The site on demethylrebeccamycin-D-glucose O-methyltransferase, from Actinomycetes, posed a problem of mixed chemistry. Aromatic and aliphatic side chains lay among charged ones, so a binder had to cover oily surface without stranding charges away from water.

Target sequence: MRPEGPGACGYDRTVIQSAELAGVFDELADSYDHAHHEEIARALIDRVAPGADDAVADVACGAGAVALQLARARPASAQPVLAVDLSPGMVAVGRARAAGTASARAIDWRVGDAVPLPVPDHSLDVVFCASSLHFLGARALADWRRALRPGGRVGFSLPLATHFRPSPRFAELLAGDVPLPADAREASDWTEARGFTGATSRVLALGTRRVVLVSATRPDGG

The starting design was a three-helix minibinder of 65 residues: MSVVEKGKKMIREDEKEVLKLSKEPVVLFLARELKERYKEADSMDELQKVLELFERVLEYIEKNR

Predicted starting complex, target first:
Amino acid sequence: MRPEGPGACGYDRTVIQSAELAGVFDELADSYDHAHHEEIARALIDRVAPGADDAVADVACGAGAVALQLARARPASAQPVLAVDLSPGMVAVGRARAAGTASARAIDWRVGDAVPLPVPDHSLDVVFCASSLHFLGARALADWRRALRPGGRVGFSLPLATHFRPSPRFAELLAGDVPLPADAREASDWTEARGFTGATSRVLALGTRRVVLVSATRPDGG
Amino acid sequence: MSVVEKGKKMIREDEKEVLKLSKEPVVLFLARELKERYKEADSMDELQKVLELFERVLEYIEKNR
């Protein structure tokens, strides 16, 4: 295989004279060096720190960055992580990555709508939703309140508004009712307005991207 | 069609437009690398990044016509 990244294909970045194209080159090269989705998953798991016996769902799991990392870290006695995504192709990639490892039995992969989650009321301890809430919509948070036990926790990420500039076409995929936060405080305030407590947030820088990581607790009432 | 599939379609459309509008070697190189990157994308975050970068290449082309 050719070396990873644009510079390895014989294009020296220093010969790119357009600032605009050099910026594209640099961000593309950064994406070869960092798997941002893995970094987000790691940071959310560390932030929420689910217990070994927690019932966990990975909502809109994609190829399973959260579910796989969690499965690798948990004891064999842990309940399988429920991993739900609408894309059969993404789930197939996740299943293949788990195959032949202990993780194969540690994740319950489901193809289908992630809202509502296919679980009974008050049956989960933790919900993760990496980089997907702004596509799912605020109704996802209402579903998480249903699915979580009182005292259960959520961990999710949203793009930072100042570092997220989708094209008009791509913006049509957004749910429209999830305001993108301008800072960590806005993310926490919005989460609490949606019926969670103890929301804390921080900005994670990922090359030229920034995302807000949020954790919060389902209150005992309700 | 899932959001992932919609995003991949947008990327394919952008690649076609770049190739239609430019023969500049740096642009063609970047379009090729972006196409390869989206084939390996595992999430909407990665597809969004690739789409954003394709669109910036298109903006460059329009600016420098």
């Amino acid at each position: 295989m050719r070396p990873e990244g644009p510079g390895a294909c014989g294009y020296d970045r220093t010969v790119i004279q357009s600032a605009e194209l050099a910026g594209v080159f640099d961000e593309l090269a950064d994406s070869y060096d960092h798997a941002h989705h893995e970094e987000i998953a790691r940071a959310l798991i560390d932030r929420v720190a689910p217990g070994a016996d927690d019932a966990v769902a990975d909502v809109a799991c994609g190829a399973g960055a959260v579910a796989l990392q969690l499965a690798r870290a948990r004891p064999a006695s842990a309940q399988p992580v429920l991993a739900v995504d609408l894309s059969p192709g993404m789930v197939a990639v996740g299943r293949a990555r788990a195959a032949g490892t202990a993780s194969a039995r540690a994740i319950d992969w489901r193809v289908g709508d992630a809202v509502p989650l296919p679980v009974p009321d008050h049956s989960l301890d933790v919900v993760f939703c990496a980089s997907s809430l702004h596509f799912l919509g605020a109704r996802a948070l209402a579903d998480w309140r249903r699915a979580l036990r009182p005292g259960g926790r959520v961990g999710f990420s949203l793009p930072l508004a100042t570092h997220f500039r989708p094209s008009p076409r791509f913006a049509e995929l957004l749910a429209g009712d999830v305001p993108l936060p301008a800072d960590a405080r806005e993310a926490s305030d919005w989460t609490e307005a949606r019926g969670f407590t103890g929301a804390t947030s921080r900005v994670l820088a990922l090359g030229t991207r920034r995302v807000v990581l949020v954790s919060a607790t389902r209150p005992d009432g309700g | 069609m899932s959001v992932v599939e919609k995003g991949k379609k947008m990327i394919r459309e952008d690649e076609k437009e770049v190739l239609k509008l430019s023969k500049e070697p740096v642009v063609l190189f970047l379009a090729r690398e972006l196409k390869e990157r989206y084939k390996e994308a595992d999430s909407m975050d990665e597809l969004q990044k690739v789409l954003e970068l394709f669109e910036r290449v298109l903006e460059y082309i329009e600016k420098n016509r």

Every effect reported here came from a model's assessment of the interface, so structures and outcomes alike were computed rather than measured. Each round was compared with the baseline, the best design up to that point.

## Round 1: S2A

Where S2A was made, predicted affinity slipped. Binder S2, just ahead of helix 1, had rested against target L86. Alanine removed only a hydroxyl, but the variant could not be placed reliably on the target, leaving the cause unclear. Serine stayed.

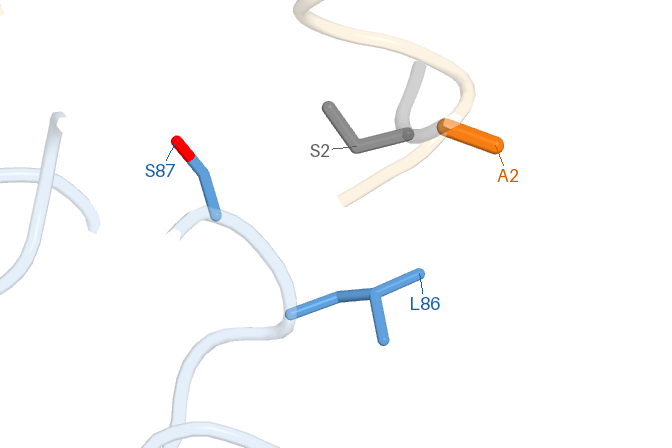
S2A near target L86 and S87, with the old side chain gray, the new one orange and target residues blue. Dashes in these pictures mark polar contacts in a single prediction; the text follows the consensus of the predictions, so the two can differ.

## Round 2: P25A/R32P

The predicted effect of P25A/R32P was much weaker binding. In binder helix 2, P25 had grazed target Y11, while R32 had no lasting partner. The variant had no dependable bound structure and was dropped. Proline lacks the amide hydrogen that a mid-helix position needs, so R32P may have disrupted the helix, though it was not tested alone.

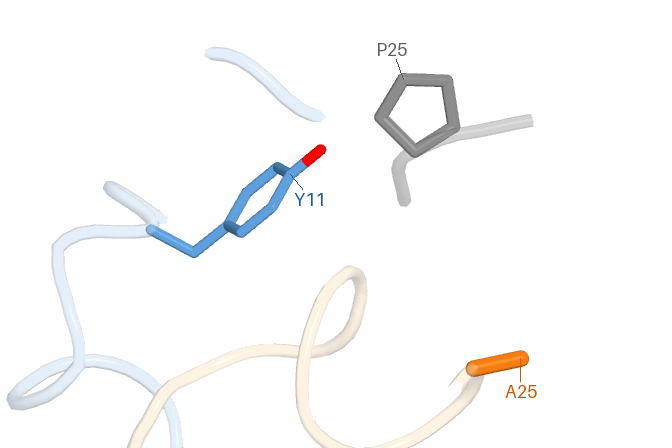
P25A near target Y11, with the variant laid onto the earlier design's pose.

## Round 3: D42A

Modelled binding strength for the D42A variant seemed higher than for the baseline. In the binder loop before helix 3, D42 had touched target H37 and A63 and formed a salt bridge with target R97. Alanine exchanged these for a backbone-to-backbone hydrogen bond with target A63. A small, neutral side chain probably let the main chains approach, outweighing the lost ion pair. This became the baseline.

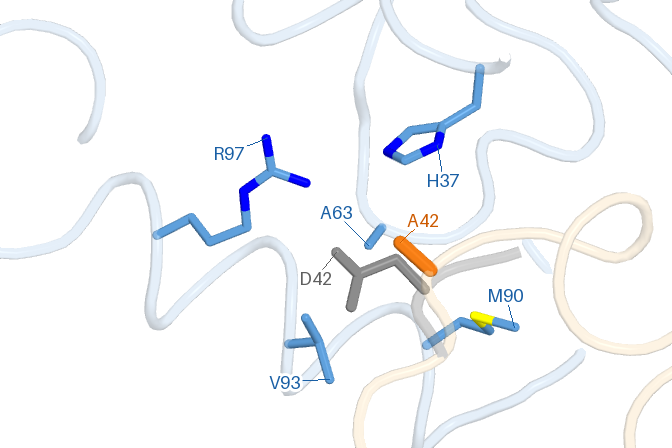
D42A among target H37, A63, M90, V93 and R97.

## Round 4: Y38V

With Y38V, the binder was predicted to bind about as strongly as the baseline. Neither side chain at this helix 2 position held a steady target contact, which fitted the flat result. Binder S43 gained a contact with target H37 as binder E46 lost its hydrogen bond there. Tyrosine was retained.

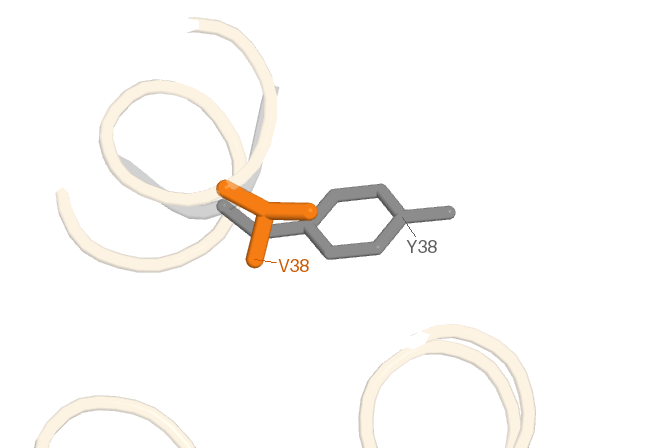
Y38V, with no target residue close enough to be drawn.

## Round 5: G7A/I61V

Introduced into the binder, G7A/I61V improved the computed affinity. In helix 1, G7 had skimmed target L173, and alanine also brushed target F170. Position 61, in helix 3, stayed clear of the target. Alanine favors helices more than glycine does and may have steadied helix 1, but contacts also shifted elsewhere and neither substitution was isolated. Both joined the baseline.

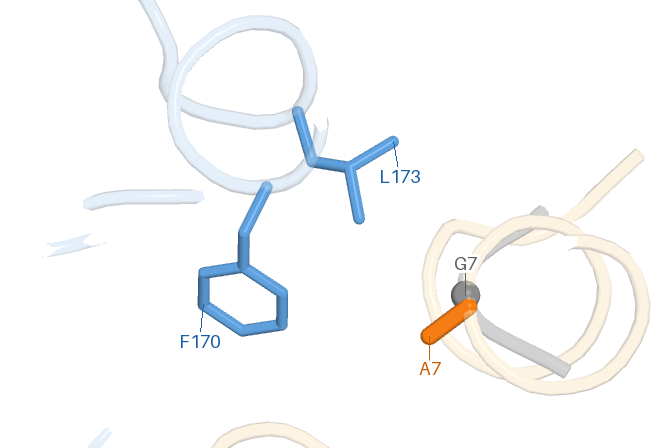
G7A beside target F170 and L173.

## Round 6: A41W/R56Y

Where A41W/R56Y was made, predicted affinity fell sharply. Binder R56, in helix 3, had lain against target V24 and paired with target E27, while loop residue A41 had just reached target M90. Tyrosine could not keep the salt bridge, and tryptophan may have crowded the loop, but no reliable pose was available to check either idea. The pair was discarded.

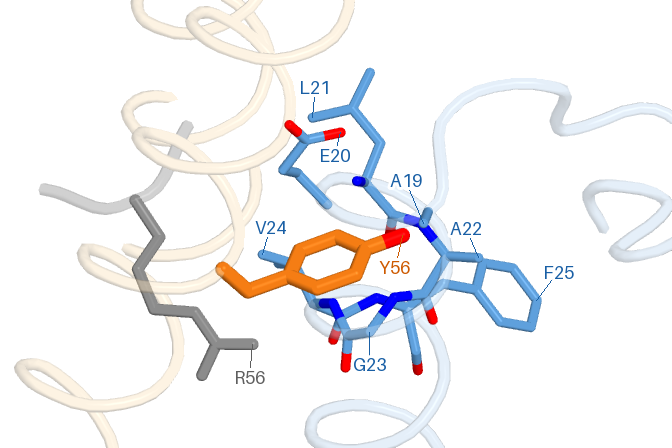
R56Y near target E20, L21, V24 and F25, with the variant laid onto the earlier design's pose.

## Round 7: M10Q/Y60L

The expected effect of M10Q/Y60L was far weaker binding. In helix 1, M10 had covered target R169 and L173; glutamine hydrogen-bonded to the R169 backbone but let go of L173. In helix 3, leucine kept Y60's contact with target L21 but traded target S18 for E20. Poorer nonpolar coverage at either site may have been responsible, and neither change was kept.

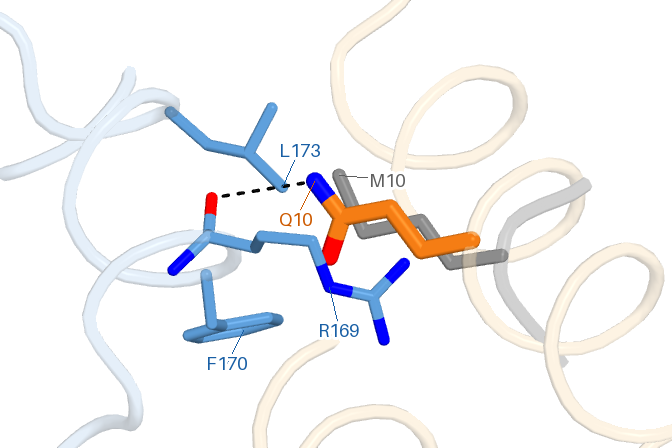
M10Q beside target R169, F170 and L173.

## Round 8: D14V/E33K

Predicted binding strength for D14V/E33K was higher than for the baseline. In helix 1, valine replaced a salt bridge to target R169 with packing against it. In helix 2, position 33 only grazed target L28 before and after. Binder L51 also reached target R169, and binder E52 gained a hydrogen bond to the backbone of target S167. Arginine's hydrocarbon stem can suit a nonpolar neighbor, although the charge reversal at 33 may also have contributed. Both were carried forward.

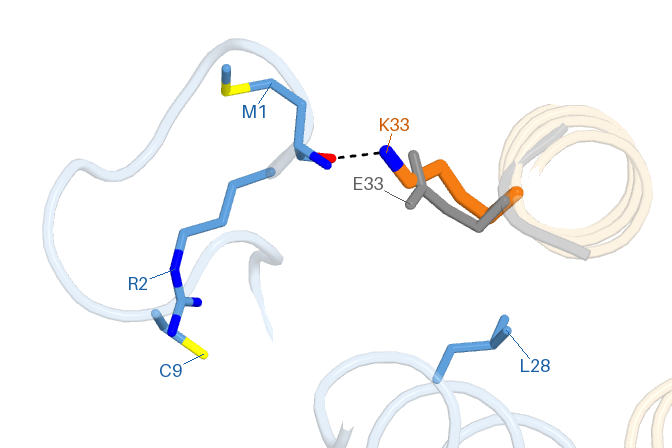
E33K with target M1, R2, C9 and L28.

## Round 9: L47Y/E55R

The L47Y/E55R variant was modelled as binding much more weakly than the baseline. In helix 3, Y47 met target M90 more fully than leucine had. R55, however, lost glutamate's hydrogen bond to target S167 and its salt bridge to target R169. Placing a positive charge near that arginine plausibly hurt, though the pair was tested only together. The baseline stood.

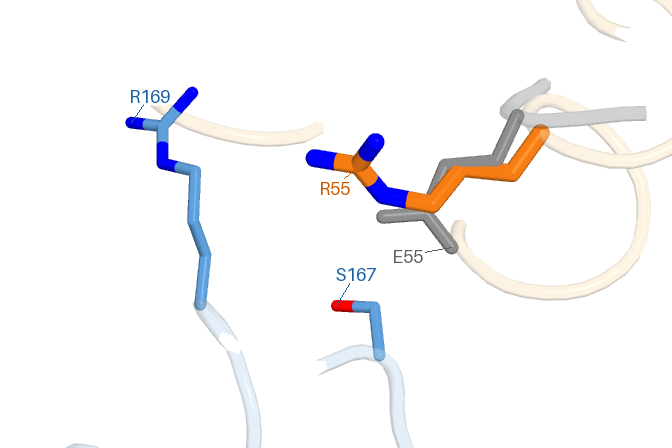
E55R beside target S167 and R169.

## Round 10: M44R/K49R

Introduced into helix 3, M44R/K49R compromised the predicted affinity. Binder M44 had nestled against target F135 and F170; arginine lost F170 and paired with target D85. R49 kept lysine's salt bridge to target E27, added one to target D33 and hydrogen-bonded to target Y32. The new ion pairs perhaps failed to repay the cost of stripping water from charged groups. Both substitutions were set aside.

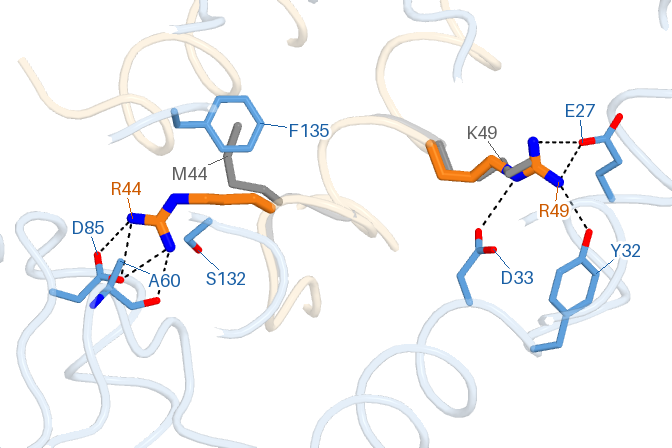
M44R/K49R among target E27, Y32, D33, D85 and F135.

## Round 11: V14Q

Where V14Q was made, computed affinity dropped steeply. Valine in helix 1 had packed against target R169, whereas glutamine scarcely reached it, and binder E55 lost its salt bridge to the same arginine. This single change suggested that a compact nonpolar residue helped hold R169 in place for its other partners. Valine remained.

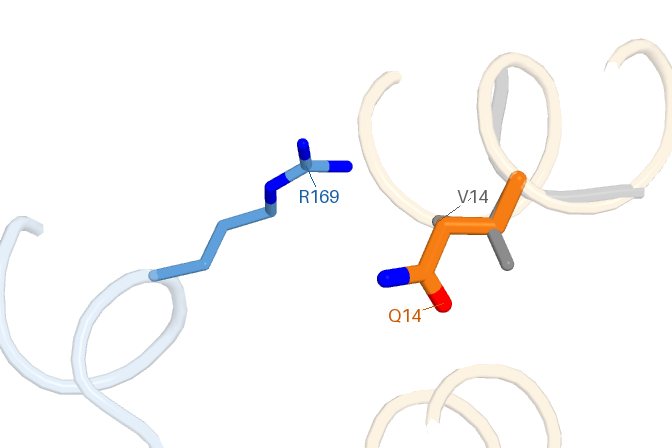
V14Q beside target R169.

## Round 12: V27F/Q48L

The predicted effect of V27F/Q48L was much weaker binding. In helix 2, F27 pressed on target L21, which valine had only brushed. In helix 3, L48 added target F135 to glutamine's contact with target F170. Yet binder V26, L30 and M44 lost target I16, V24 and F170, respectively, so the new packing may have displaced existing packing. Neither change was adopted.

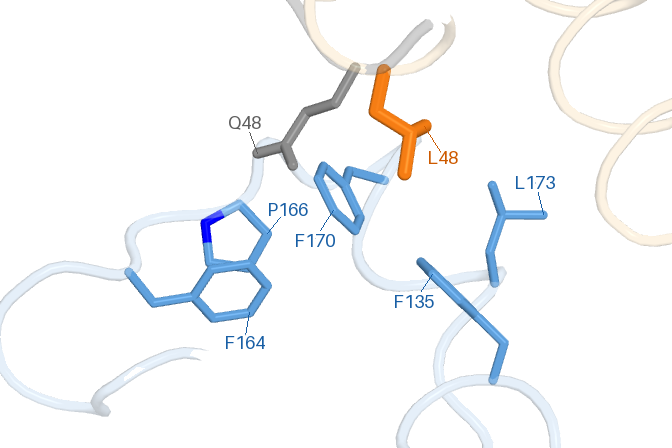
Q48L among target F135, F164, P166, F170 and L173.

## Round 13: V3P/A7L

Computed binding strength for V3P/A7L seemed lower than for the baseline. In helix 1, proline preserved valine's contact with target F135, while leucine went beyond alanine's light touch to lean on target F170 and L173. Binder M44 lost target F170, and binder E52 lost target S167. Crowding by leucine was one possibility, and a backbone change from proline another. The baseline was unchanged.

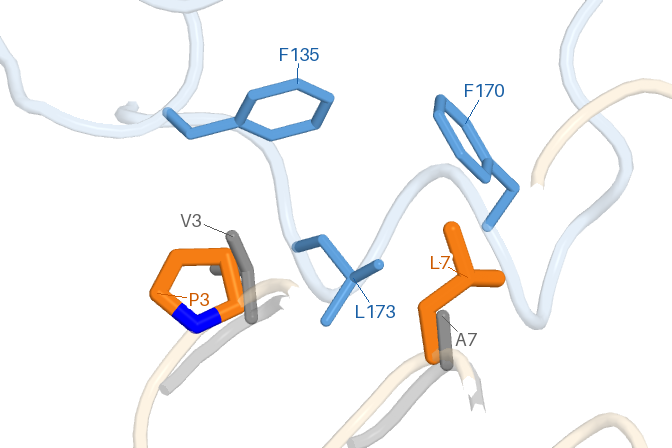
V3P/A7L beside target F135, F170 and L173.

## Round 14: S2T/M44K

With S2T/M44K, the binder was expected to bind far more weakly. Threonine kept serine's contact with target L86. In helix 3, lysine retained target F135 and hydrogen-bonded to target S132, but lost target F170, as arginine had. A charge appeared ill suited to this aromatic patch, although neither replacement of M44 was tested alone. The pair was rejected.

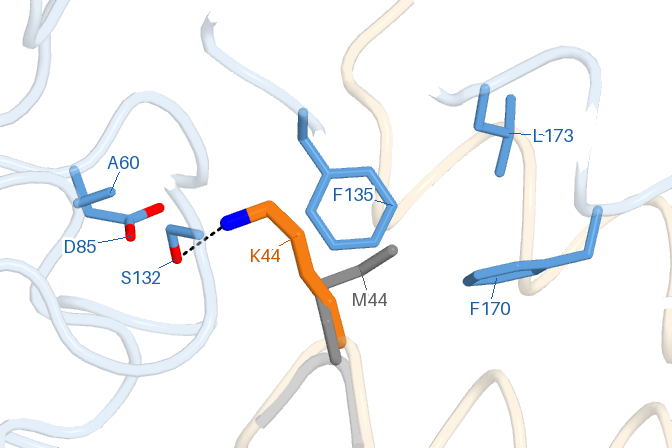
M44K among target D85, S132, F135 and F170.

## Round 15: K33Q/E46Q

Introduced together, K33Q/E46Q roughly conserved the modelled affinity. Position 33 in helix 2 still only skimmed target L28. In helix 3, E46 had rested on target D33 and H34, whereas glutamine lightly touched target H34 and H37. Neither charge seemed essential, unless opposing effects cancelled. The baseline kept K33 and E46.

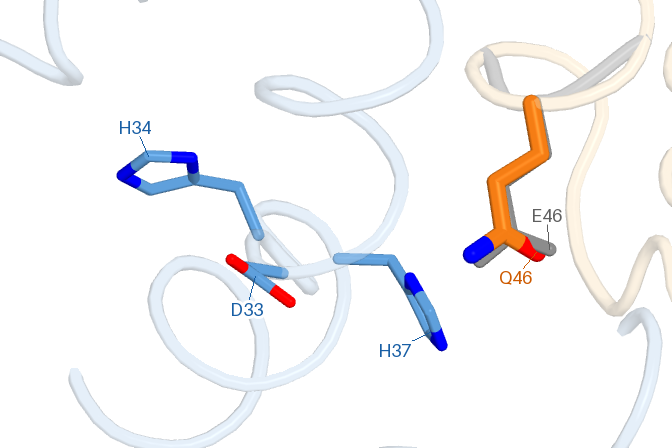
E46Q beside target D33, H34 and H37.

## Round 16: Q48M/Y60M

Where Q48M/Y60M was made in helix 3, predicted affinity fell a long way. M48 extended beyond target F170 to F164 and P166, while M60 kept target L21 but swapped target S18 for E20. Binder E52 lost its hold on target S167. Aliphatic replacements at these positions had again accompanied a large loss, hinting that the amide or the ring mattered. Neither was carried forward.

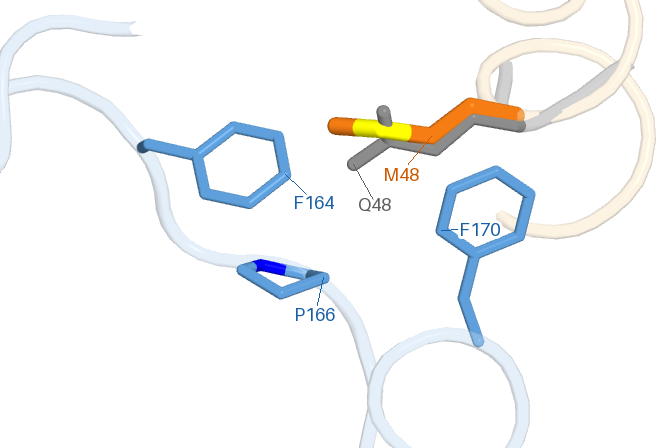
Q48M beside target F164, P166 and F170.

## Round 17: V4N/L51Y

The modelled effect of V4N/L51Y was weaker binding. In helix 1, asparagine kept valine's contacts with target S87 and M90 and added a hydrogen bond to target D85. In helix 3, tyrosine touched target R169 and F170 as leucine had, but binder V14 and E55 both lost R169. The larger ring may have nudged that arginine aside, though V4N could not be excluded. The pair was dropped.

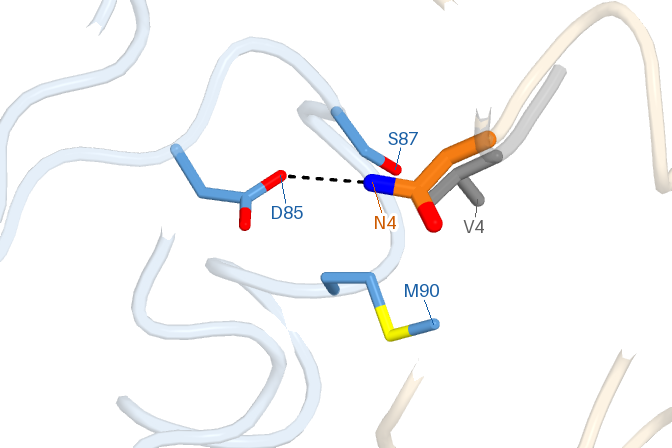
V4N beside target D85, S87 and M90.

## The resulting design

The best design came from round 8, carried G7A/D14V/E33K/D42A/I61V, and was predicted to bind far better than the start.

Final sequence: MSVVEKAKKMIREVEKEVLKLSKEPVVLFLARKLKERYKEAASMDELQKVLELFERVLEYVEKNR

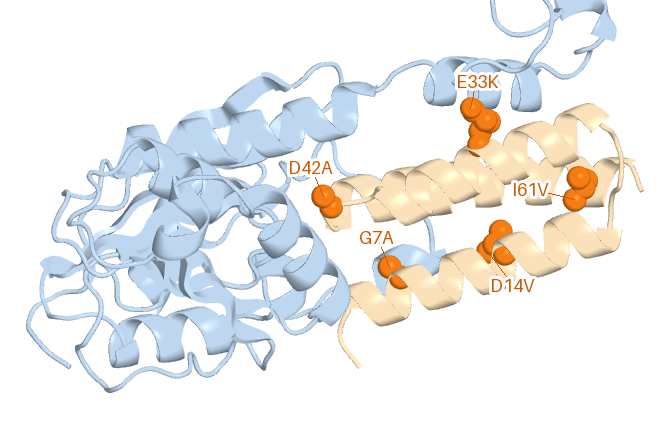
The final complex, with the target pale blue, the binder pale orange and side chains that differ from the start as orange spheres.

The predictions favored a binder that covered two nonpolar patches. Binder V3, M10, M44 and L51 lay over target F135, F170 and L173, while binder V26, F29, L30, L53, V57 and Y60 covered the target helix bearing L21, V24, F25 and L28. Complementary charges bordered them: binder D45 met target R209, binder K49 and R56 met target E27, and binder K63 met target E20.

The clearest preferences were for a small, neutral residue at binder position 42, allowing a backbone bond to target A63, and a compact nonpolar one at 14, working with binder E55 around target R169. Serine was also preferred to alanine at 2. Paired substitutions pointed less firmly to alanine at 7, methionine at 10 and 44, glutamine at 48 and tyrosine at 60, while positions 33, 38 and 46 tolerated change. The predictions weighed against proline within helix 2, positive charge at 44 or 55, and bulk that gained contacts at a neighbor's expense.